# Reshaping a minibinder for a UbiC transcription regulator-associated domain

An arginine on one of the target's strands met a leucine, an isoleucine and acidic side chains from the starting binder, combining nonpolar contact, hydrogen bonding and salt bridges at a single residue. The target was a UbiC transcription regulator-associated domain-containing protein from Gammaproteobacteria, and its partner was a 93-residue minibinder. Every structure and every verdict on binding here came from computation, not from experiment.

Target sequence: MLRPASAHVAEAFGINEGENVIHLRTLRRVNGVALCLIDHYFADLRFWPVLQTFSHGSLHDLLRDRLDVELTRVRTKISARRAQAKESKLLEIPNMAPLLCVRTLNSREGESLTAEYSVSLTRADMIEFTMEH

Starting binder: SSSSSPKFSVRLKLPGGLELEVKRLEAEETEDGVKITLYLEDDNGKKYPVVLNFRKKKGIASDIKKNLVAIVAIVFSALDAILDALGIPDERL

Structure prediction before any mutation:
Amino acid sequence: MLRPASAHVAEAFGINEGENVIHLRTLRRVNGVALCLIDHYFADLRFWPVLQTFSHGSLHDLLRDRLDVELTRVRTKISARRAQAKESKLLEIPNMAPLLCVRTLNSREGESLTAEYSVSLTRADMIEFTMEH
Amino acid sequence: SSSSSPKFSVRLKLPGGLELEVKRLEAEETEDGVKITLYLEDDNGKKYPVVLNFRKKKGIASDIKKNLVAIVAIVFSALDAILDALGIPDERL
């Protein structure tokens, strides 16, 4: 949907708060488990006619195949926080359940401007990373 | 080259008993940054190469192949790309 940028989103793109951005919210299920809730933001409104058609599949493939957009990671912030009421319903977890939060700034390959800002919320109770030393 | 690397294993456990191991990581400098290829393998031996592009950044991974913390951070940052490589679809809400 098109919506006014919050302070947080506006900072990510270097635009004014309240300027319109594209917002897509997606869910990924793994083996029947609602695992990952992602908010995708784009400041280039010329992407909207294509992005509004997305319903299912790979958003990355849509960006590449329909818009010729290849993304490069510029900055990633990783944190933990508790689920809010809406997130808890969408992820099918108790309120305040722990989430892994990954916030990523992406640019188009060969460009300096931020093309996508994403916020990924993953059920912390459903993933495990193991590191052996 | 059997003895030149530090011993490490990075595994990601997902719902339904799905486990992936990072078998190998390659890093290639590009004009705009670094291309990282993660070579993941599930318990059935199926292989999933995952390509990640990063803009060149000061201080994050000067020796990515030998820096276990950098490898874990890359895996954490790449969950969306890993799920794409597994063929797990995004569903718009």

That arginine was Arg28. The binder's second helix reached across it and target Phe129, while the binder's first, fourth and fifth strands paired with the target backbone near Thr130, Arg73 and Leu27, respectively. Each variant below carried changes to the parent, meaning the best binder design up to that point.

## 1. Leu52→Ile and Phe76→Ala

With Leu52→Ile and Phe76→Ala, the variant scored about level with the starting design, which remained the parent. Shrinking binder residue 76, in the helix, gave up target Leu100 but kept Phe129, while binder Ile52 settled closer against target Arg73. The large ring appeared dispensable, although the two changes could have offset each other.

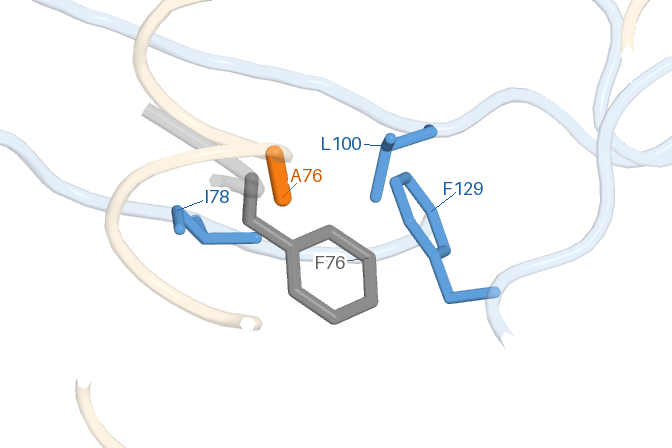
Phe76→Ala is shown with the old side chain in gray, the new one in orange, and target Ile78, Leu100 and Phe129 in blue. Each close-up shows one of several predicted models, with close polar atoms joined by dashes; a bond that most other predictions lack is treated as absent in the text.

## 2. Phe8→Gly, Leu12→Gly, Leu83→Val and Ile88→Arg

Combining Phe8→Gly, Leu12→Gly, Leu83→Val and Ile88→Arg made the design far less likely to bind, by the model. In the parent, binder Leu12, Leu83 and Ile88 had rested against target Phe129, Arg28 and Val30, respectively. The variant could not be placed reliably, so any explanation is tentative: glycines may have loosened the first strand, and the new arginine may have repelled target Arg28.

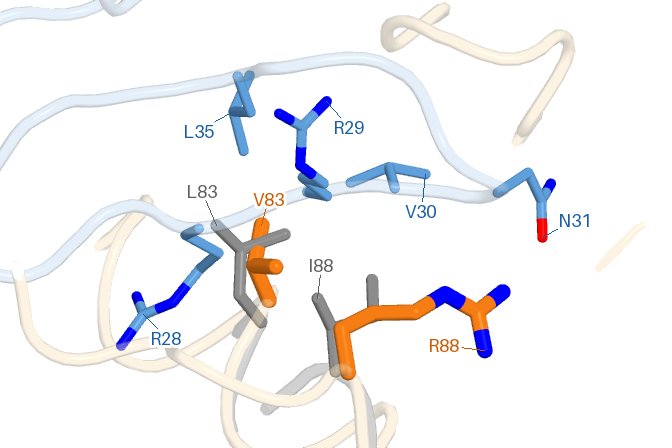
Ile88→Arg and Leu83→Val appear beside target Arg28, Val30 and Leu35.

## 3. Asp32→Thr, Lys47→Glu, Phe76→Ala and Leu93→Ala

The variant bearing Asp32→Thr, Lys47→Glu, Phe76→Ala and Leu93→Ala outperformed the parent in silico and replaced it. The binder's terminal Ala93 kept its backbone hydrogen bond to target Arg25 but let go of Thr26, Leu27 and Leu90. Binder Thr32 lost the hydrogen bond to target Gly110, and binder residue 47 had no lasting partner before or after.

Along the helix, Ala76 still met target Phe129, now joined by binder Leu79, and binder Asp80 switched its salt bridge from target Arg73 to Arg28. The helix may have seated better, but no single change could be credited.

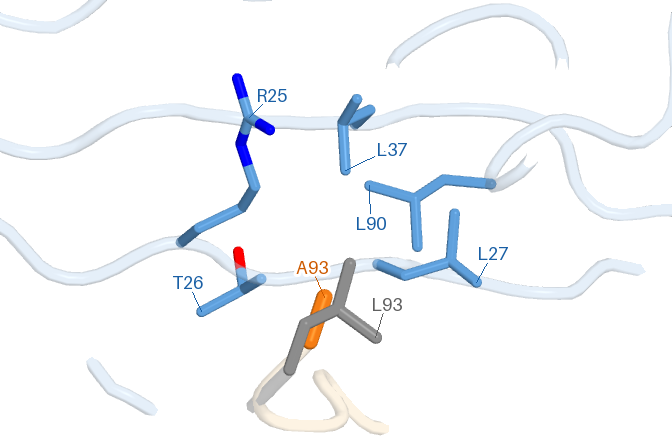
Leu93→Ala is drawn with target Arg25, Thr26, Leu27 and Leu90.

## 4. Ala73→Asp and Arg92→Gln

Ala73→Asp with Arg92→Gln was predicted to diminish binding. In the binder's fifth strand, Arg92 had donated hydrogen bonds to the backbone of target Gln52 and Phe54. The shorter glutamine lost these, though it still paired with target Ser55. Binder Asp73 also put a charge near the nonpolar target Ile78, a possible further cost.

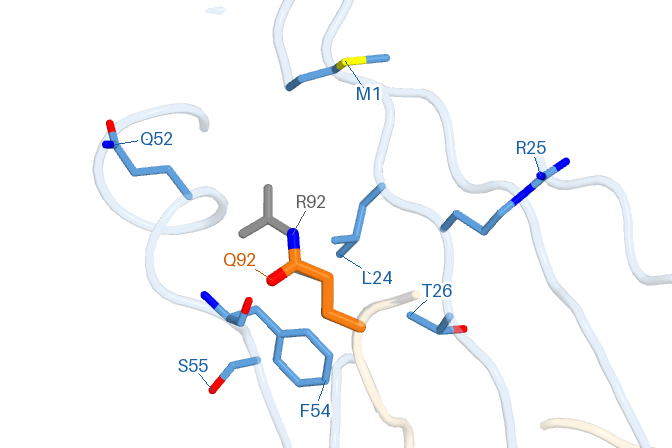
Arg92→Gln is shown among target Leu24, Gln52, Phe54 and Ser55.

## 5. Ser9→Thr, Lys13→Leu, Leu83→Ala and Arg92→Lys

The modelled interaction became much weaker with Ser9→Thr, Lys13→Leu, Leu83→Ala and Arg92→Lys. The binder's first strand slipped by two residues, so that position 9 paired with target Thr130 instead of Glu132, and binder Leu12 left target Phe129. Binder Ala83 lacked the parent's backbone hydrogen bond to target Arg28. Binder Lys92 lost the bonds to target Gln52 and Phe54, suggesting that these needed arginine's guanidinium group as well as its charge.

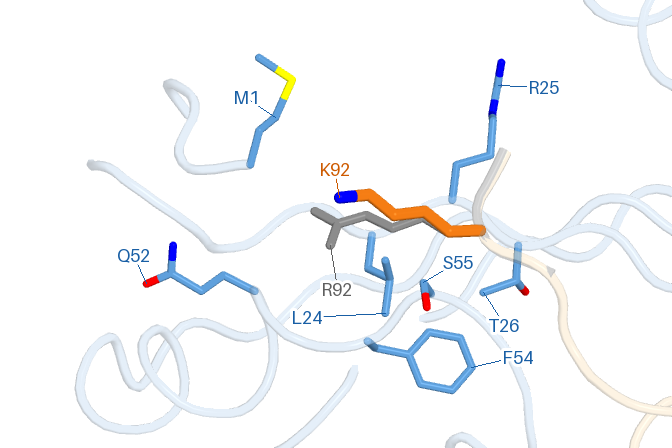
Arg92→Lys appears with target Leu24, Gln52, Phe54 and Ser55.

## 6. Ser9→Arg, Asn53→Leu, Ala76→Lys and Glu91→Tyr

Ser9→Arg, Asn53→Leu, Ala76→Lys and Glu91→Tyr left predicted binding essentially unchanged, and the parent stayed. Binder strand positions 9, 53 and 91 all kept their backbone pairing, which may explain their tolerance of such different side chains. Binder Leu53 added contact with target Glu70, binder Tyr91 leaned on target His56, and binder Lys76 still reached target Phe129.

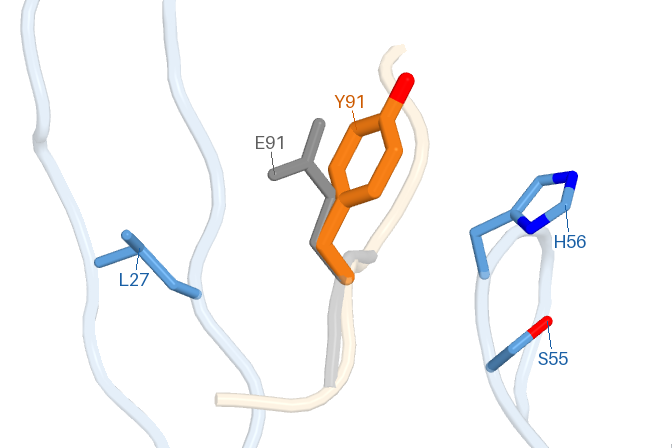
Glu91→Tyr is pictured near target Leu27, Ser55 and His56.

## 7. Arg11→Trp, Thr32→Ser, Leu83→Gln and Asp84→Leu

A variant with Arg11→Trp, Thr32→Ser, Leu83→Gln and Asp84→Leu scored far below the parent. Leucine at binder position 84 could supply neither the salt bridge to target Arg28 nor the hydrogen bond to Ser58. Binder Pro15 also withdrew from target Val30, Asn31 and Val33. Binder Trp11 kept its strand pairing, and new hydrogen bonds from binder Ser32 and Gln83 to target Glu109 and Arg28 apparently did not cover the losses.

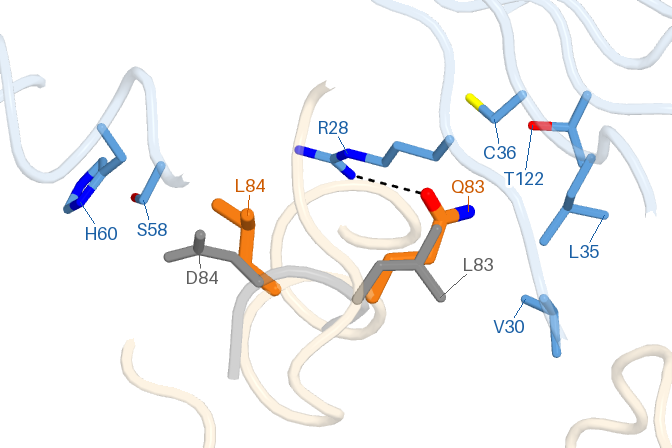
Leu83→Gln and Asp84→Leu are shown with target Arg28, Leu35 and Ser58.

## 8. Arg11→Ser and Leu83→Glu

Carrying Arg11→Ser and Leu83→Glu, the design underperformed in silico. Binder Ser11 stayed paired with target Thr130. Binder Glu83 formed a salt bridge with target Arg28, but binder Asp80 gave up its own and returned to target Arg73. The added acid seemed to displace an existing partner, while bringing charge against the nonpolar target Leu35.

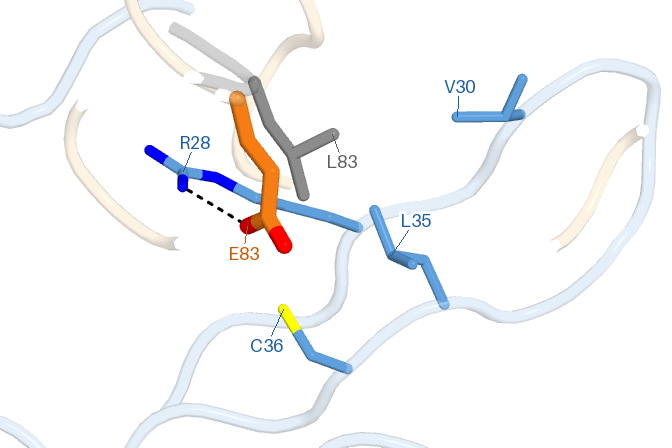
Leu83→Glu is drawn beside target Arg28, Val30, Leu35 and Cys36.

## 9. Gly33→Asp, Leu83→Phe, Ile88→Gln and Asp90→Asn

Together, Gly33→Asp, Leu83→Phe, Ile88→Gln and Asp90→Asn were predicted to boost binding, and this variant became the parent. Binder Phe83 extended beyond target Arg28 to Val30, Leu35 and Cys36, a largely nonpolar patch suited to an aromatic ring. Binder Gln88 added a hydrogen bond to the backbone of target Asn31. Binder Asp33 met target Thr72, which also gained hydrogen bonds from the backbone of the binder's fourth strand.

Binder Asn90 surrendered the salt bridge to target Arg28 and contacts with Thr26 and Phe54, but its side chain bonded to the backbone of target Gly57. The fuller packing was a plausible contributor, though no variant isolated it.

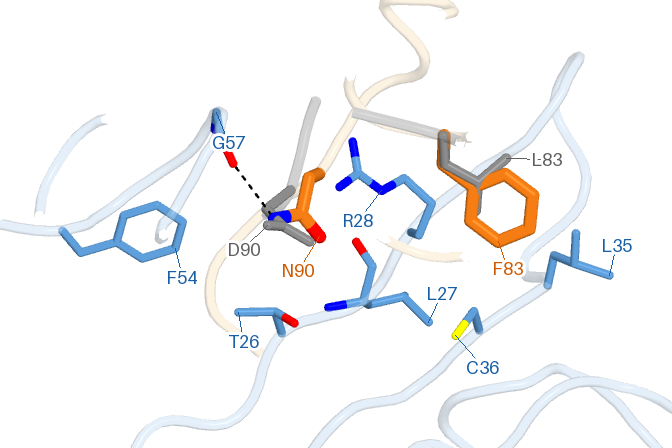
Asp90→Asn and Leu83→Phe appear among target Thr26, Arg28, Leu35, Cys36 and Gly57.

## 10. Leu14→Met and Glu91→Asp

After Leu14→Met and Glu91→Asp, the modelled interaction got weaker. Binder Met14 lost the leucine's glancing contacts with target Val30 and Leu35, and its neighbour Pro15 came away from Val30 too. Binder Asp91 kept its backbone pairing with target Leu27, although aspartate generally suits strands less well than glutamate. These small differences explained the result only in part.

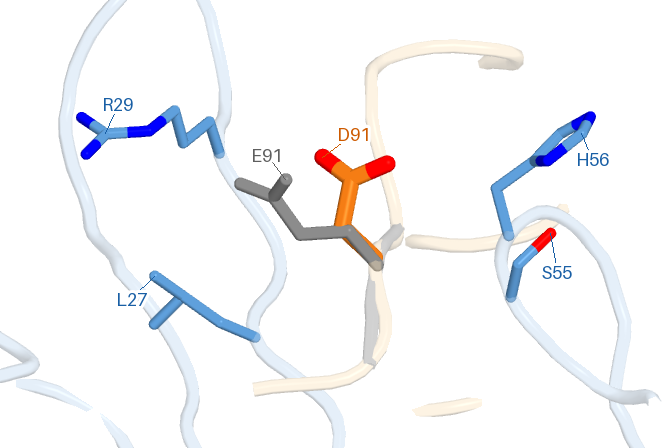
Glu91→Asp is shown near target Leu27, Arg29 and His56.

## 11. Val10→Ile, Asp33→Glu, Leu52→Ile and Ala93→Asn

By the model, Val10→Ile, Asp33→Glu, Leu52→Ile and Ala93→Asn made binding much less likely. The longer binder Glu33 hydrogen-bonded to target Thr72 and sat near the like charge of target Glu109, while the binder's fourth strand lost its bonds to Thr72. Binder Asn93 retained only its backbone bond to target Arg25. These shifts were likelier causes than binder Ile10, which remained peripheral, or Ile52, which had appeared in the first variant without evident harm.

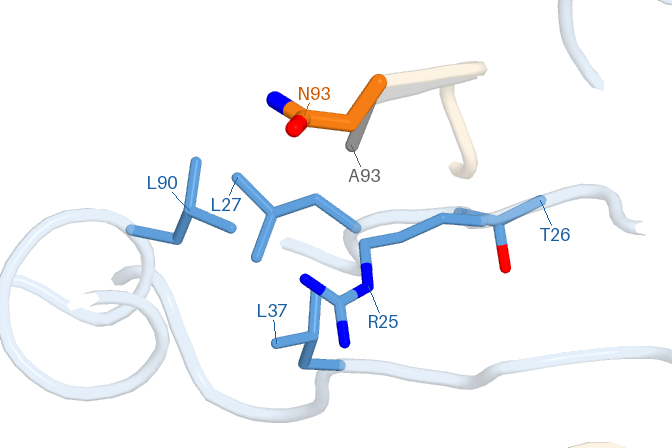
Ala93→Asn is pictured with target Arg25, Thr26 and Leu27.

## 12. Asp80→Lys, Phe83→Ala, Pro89→Ile and Asn90→Leu

The combination of Asp80→Lys, Phe83→Ala, Pro89→Ile and Asn90→Leu scored far below the parent. No dependable arrangement of the complex emerged, leaving only the parent's contacts as a guide. The changes reversed a charge facing target Arg28, removed the ring covering target Leu35 and Cys36, and altered residues bonded to target Arg29 and Gly57. Any of these could have contributed.

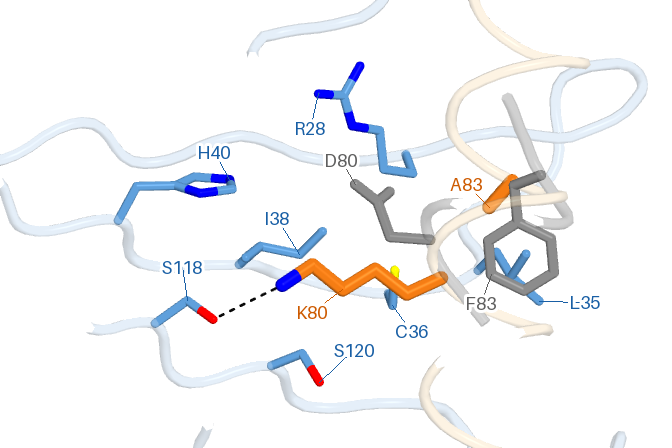
Phe83→Ala and Asp80→Lys are drawn with target Arg28, Leu35, Cys36 and Ile38.

## 13. Asn53→Glu, Pro89→Gln, Asn90→Tyr and Ala93→Leu

Asn53→Glu, Pro89→Gln, Asn90→Tyr and Ala93→Leu were predicted to diminish binding sharply. Binder Asn53 had hydrogen-bonded to target Glu70, whereas glutamate there faced probable repulsion from both Glu70 and Glu109. Binder Tyr90 lost the hydrogen bonds to target Gly57, and binder Asp80 parted from target Arg28. Binder Gln89 kept its backbone pairing and Leu93 regained target Leu27 and Leu90, but this did not rescue the variant.

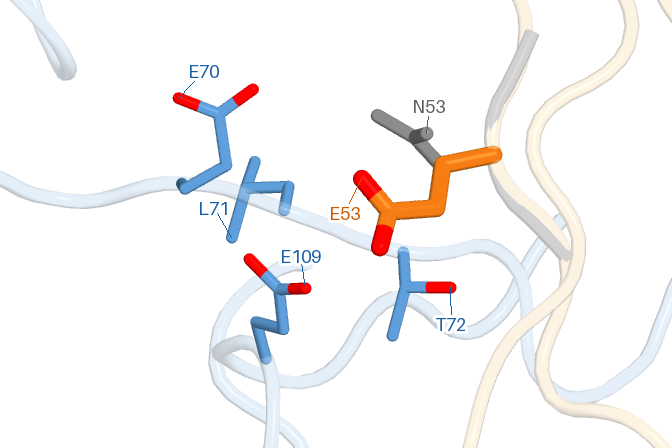
Asn53→Glu appears beside target Glu70, Thr72 and Glu109.

## 14. Leu52→Ile, Val75→Asn, Ala81→Val and Asp84→Ser

With Leu52→Ile, Val75→Asn, Ala81→Val and Asp84→Ser, the variant underperformed its parent in silico. Binder Ser84 only grazed target Arg28, without the aspartate's salt bridge or its hydrogen bond to target Ser58. Binder Asn75 set a polar amide against target Phe129, probably a poorer match than valine. Binder Ile52 again drew closer to target Arg73, while binder Val81 stayed at its fringe.

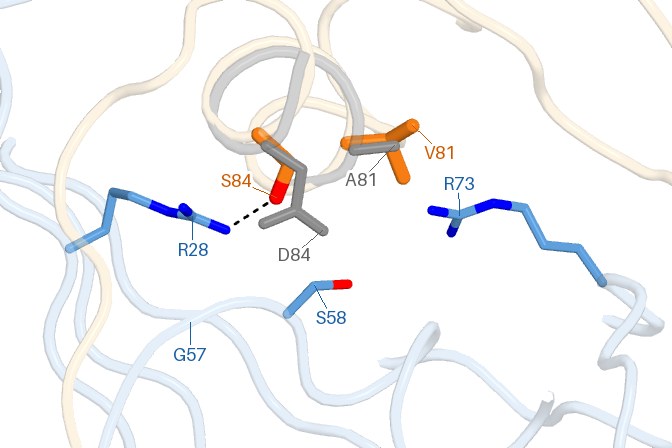
Asp84→Ser and Ala81→Val are shown with target Arg28, Ser58 and Arg73.

## 15. Arg11→Ile, Leu12→Phe, Leu79→Tyr and Asp80→Pro

The modelled interaction weakened greatly under Arg11→Ile, Leu12→Phe, Leu79→Tyr and Asp80→Pro. Binder residues 12 and 79 both left target Phe129, and the first strand lost its pairing with target Thr130 and Glu132, perhaps because the larger rings did not fit. Binder Pro80 removed the salt bridge to target Arg28 and, lacking a backbone amide hydrogen, may have distorted the helix.

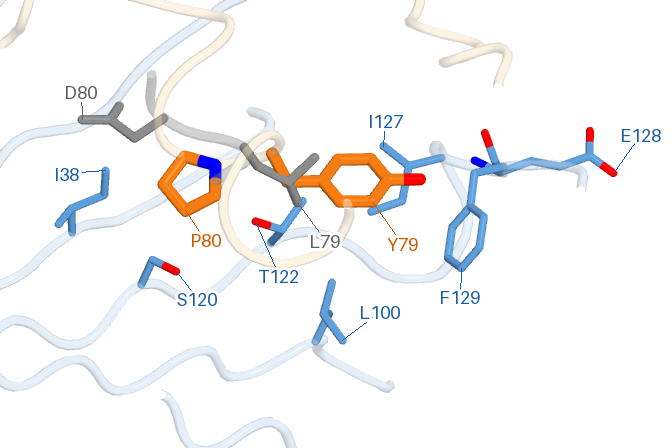
Leu79→Tyr and Asp80→Pro are pictured among target Ile38, Ser120, Thr122, Ile127 and Phe129.

## 16. Leu52→Ile and Phe54→Tyr

Leu52→Ile with Phe54→Tyr performed about the same in silico, so neither was carried forward. In the binder's fourth strand, Tyr54 reproduced the phenylalanine's contacts with target Thr72 and Arg73, and its hydroxyl found no target partner. The closer fit of binder Ile52 against Arg73 again brought no evident benefit.

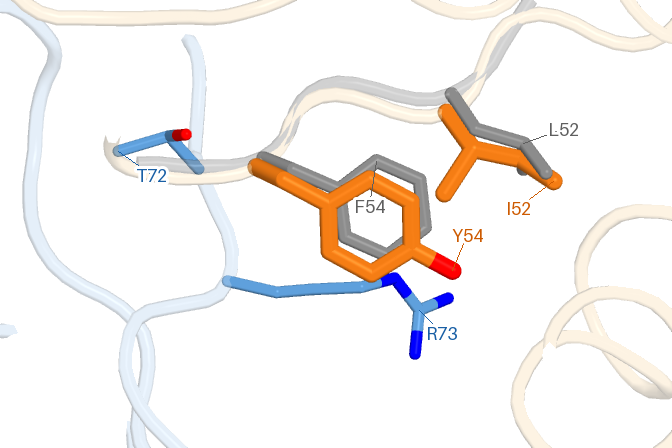
Phe54→Tyr and Leu52→Ile are drawn next to target Thr72 and Arg73.

## 17. Asn53→Ile and Leu68→Pro

The variant with Asn53→Ile and Leu68→Pro scored above the parent, and both changes were kept. Binder Ile53 exchanged a hydrogen bond to target Glu70 for packing against it, and preserved the backbone bonds to target Thr72 and Arg73. Isoleucine's preference for strands may have helped. In the helix, binder Pro68 kept target His133 but lost Met131, so its contacts offered no reason for the gain. The two changes were not tested separately.

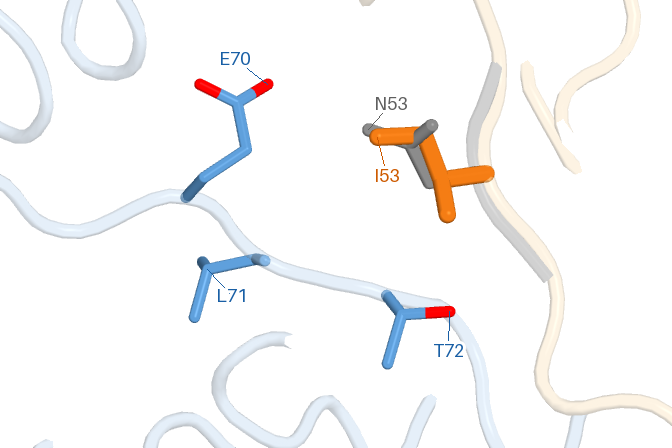
Asn53→Ile appears with target Glu70, Leu71 and Thr72.

## The resulting design

Variant 17 was the best overall, accumulating the changes of variants 3, 9 and 17. It scored far above the starting design, and its interface was predicted with confidence.

Final binder: SSSSSPKFSVRLKLPGGLELEVKRLEAEETETDVKITLYLEDDNGKEYPVVLIFRKKKGIASDIKKNPVAIVAIVASALDAIFDALGQPNERA

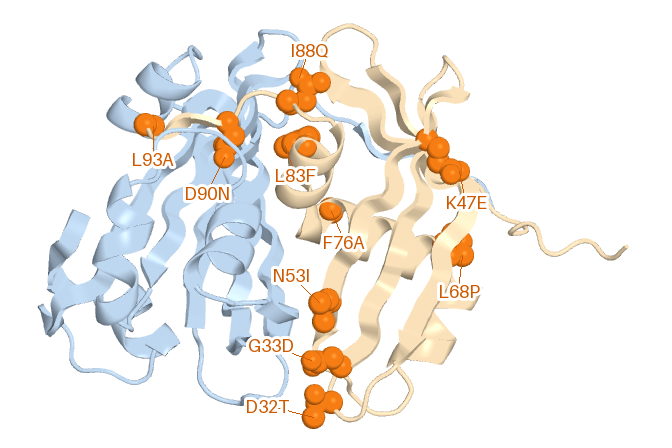
The whole final complex is shown with the target in pale blue, the binder in pale orange, and side chains that differ from the start as orange spheres.

## What the predictions favored

Since changes always came in groups, these preferences are inferences. Around target Arg28, the predictions favored aspartates at binder positions 80 and 84, with phenylalanine at 83 covering the adjacent nonpolar patch. Against target Phe129 and Met131, they favored small or medium aliphatic side chains: binder Leu12, Val69, Val72, Val75, Ala76 and Leu79, with position 76 appearing permissive.

Backbone pairing carried much of the remaining modelled interface, through binder positions 9, 11, 13, 53, 55 and 89 to 93. Nearby, the favored binder residues were Pro15 against target Val30, isoleucine at 53, amides at 88 and 90, an arginine at 92 able to reach the target backbone, and a small alanine at 93.

The predictions disfavored variants that removed the binder's acids at 80 or 84, made 83 small or polar, or replaced Arg92. They also argued against glutamate at binder 33 or 53, near the target's acidic residues, and against bulky rings at 12, 79 or 90.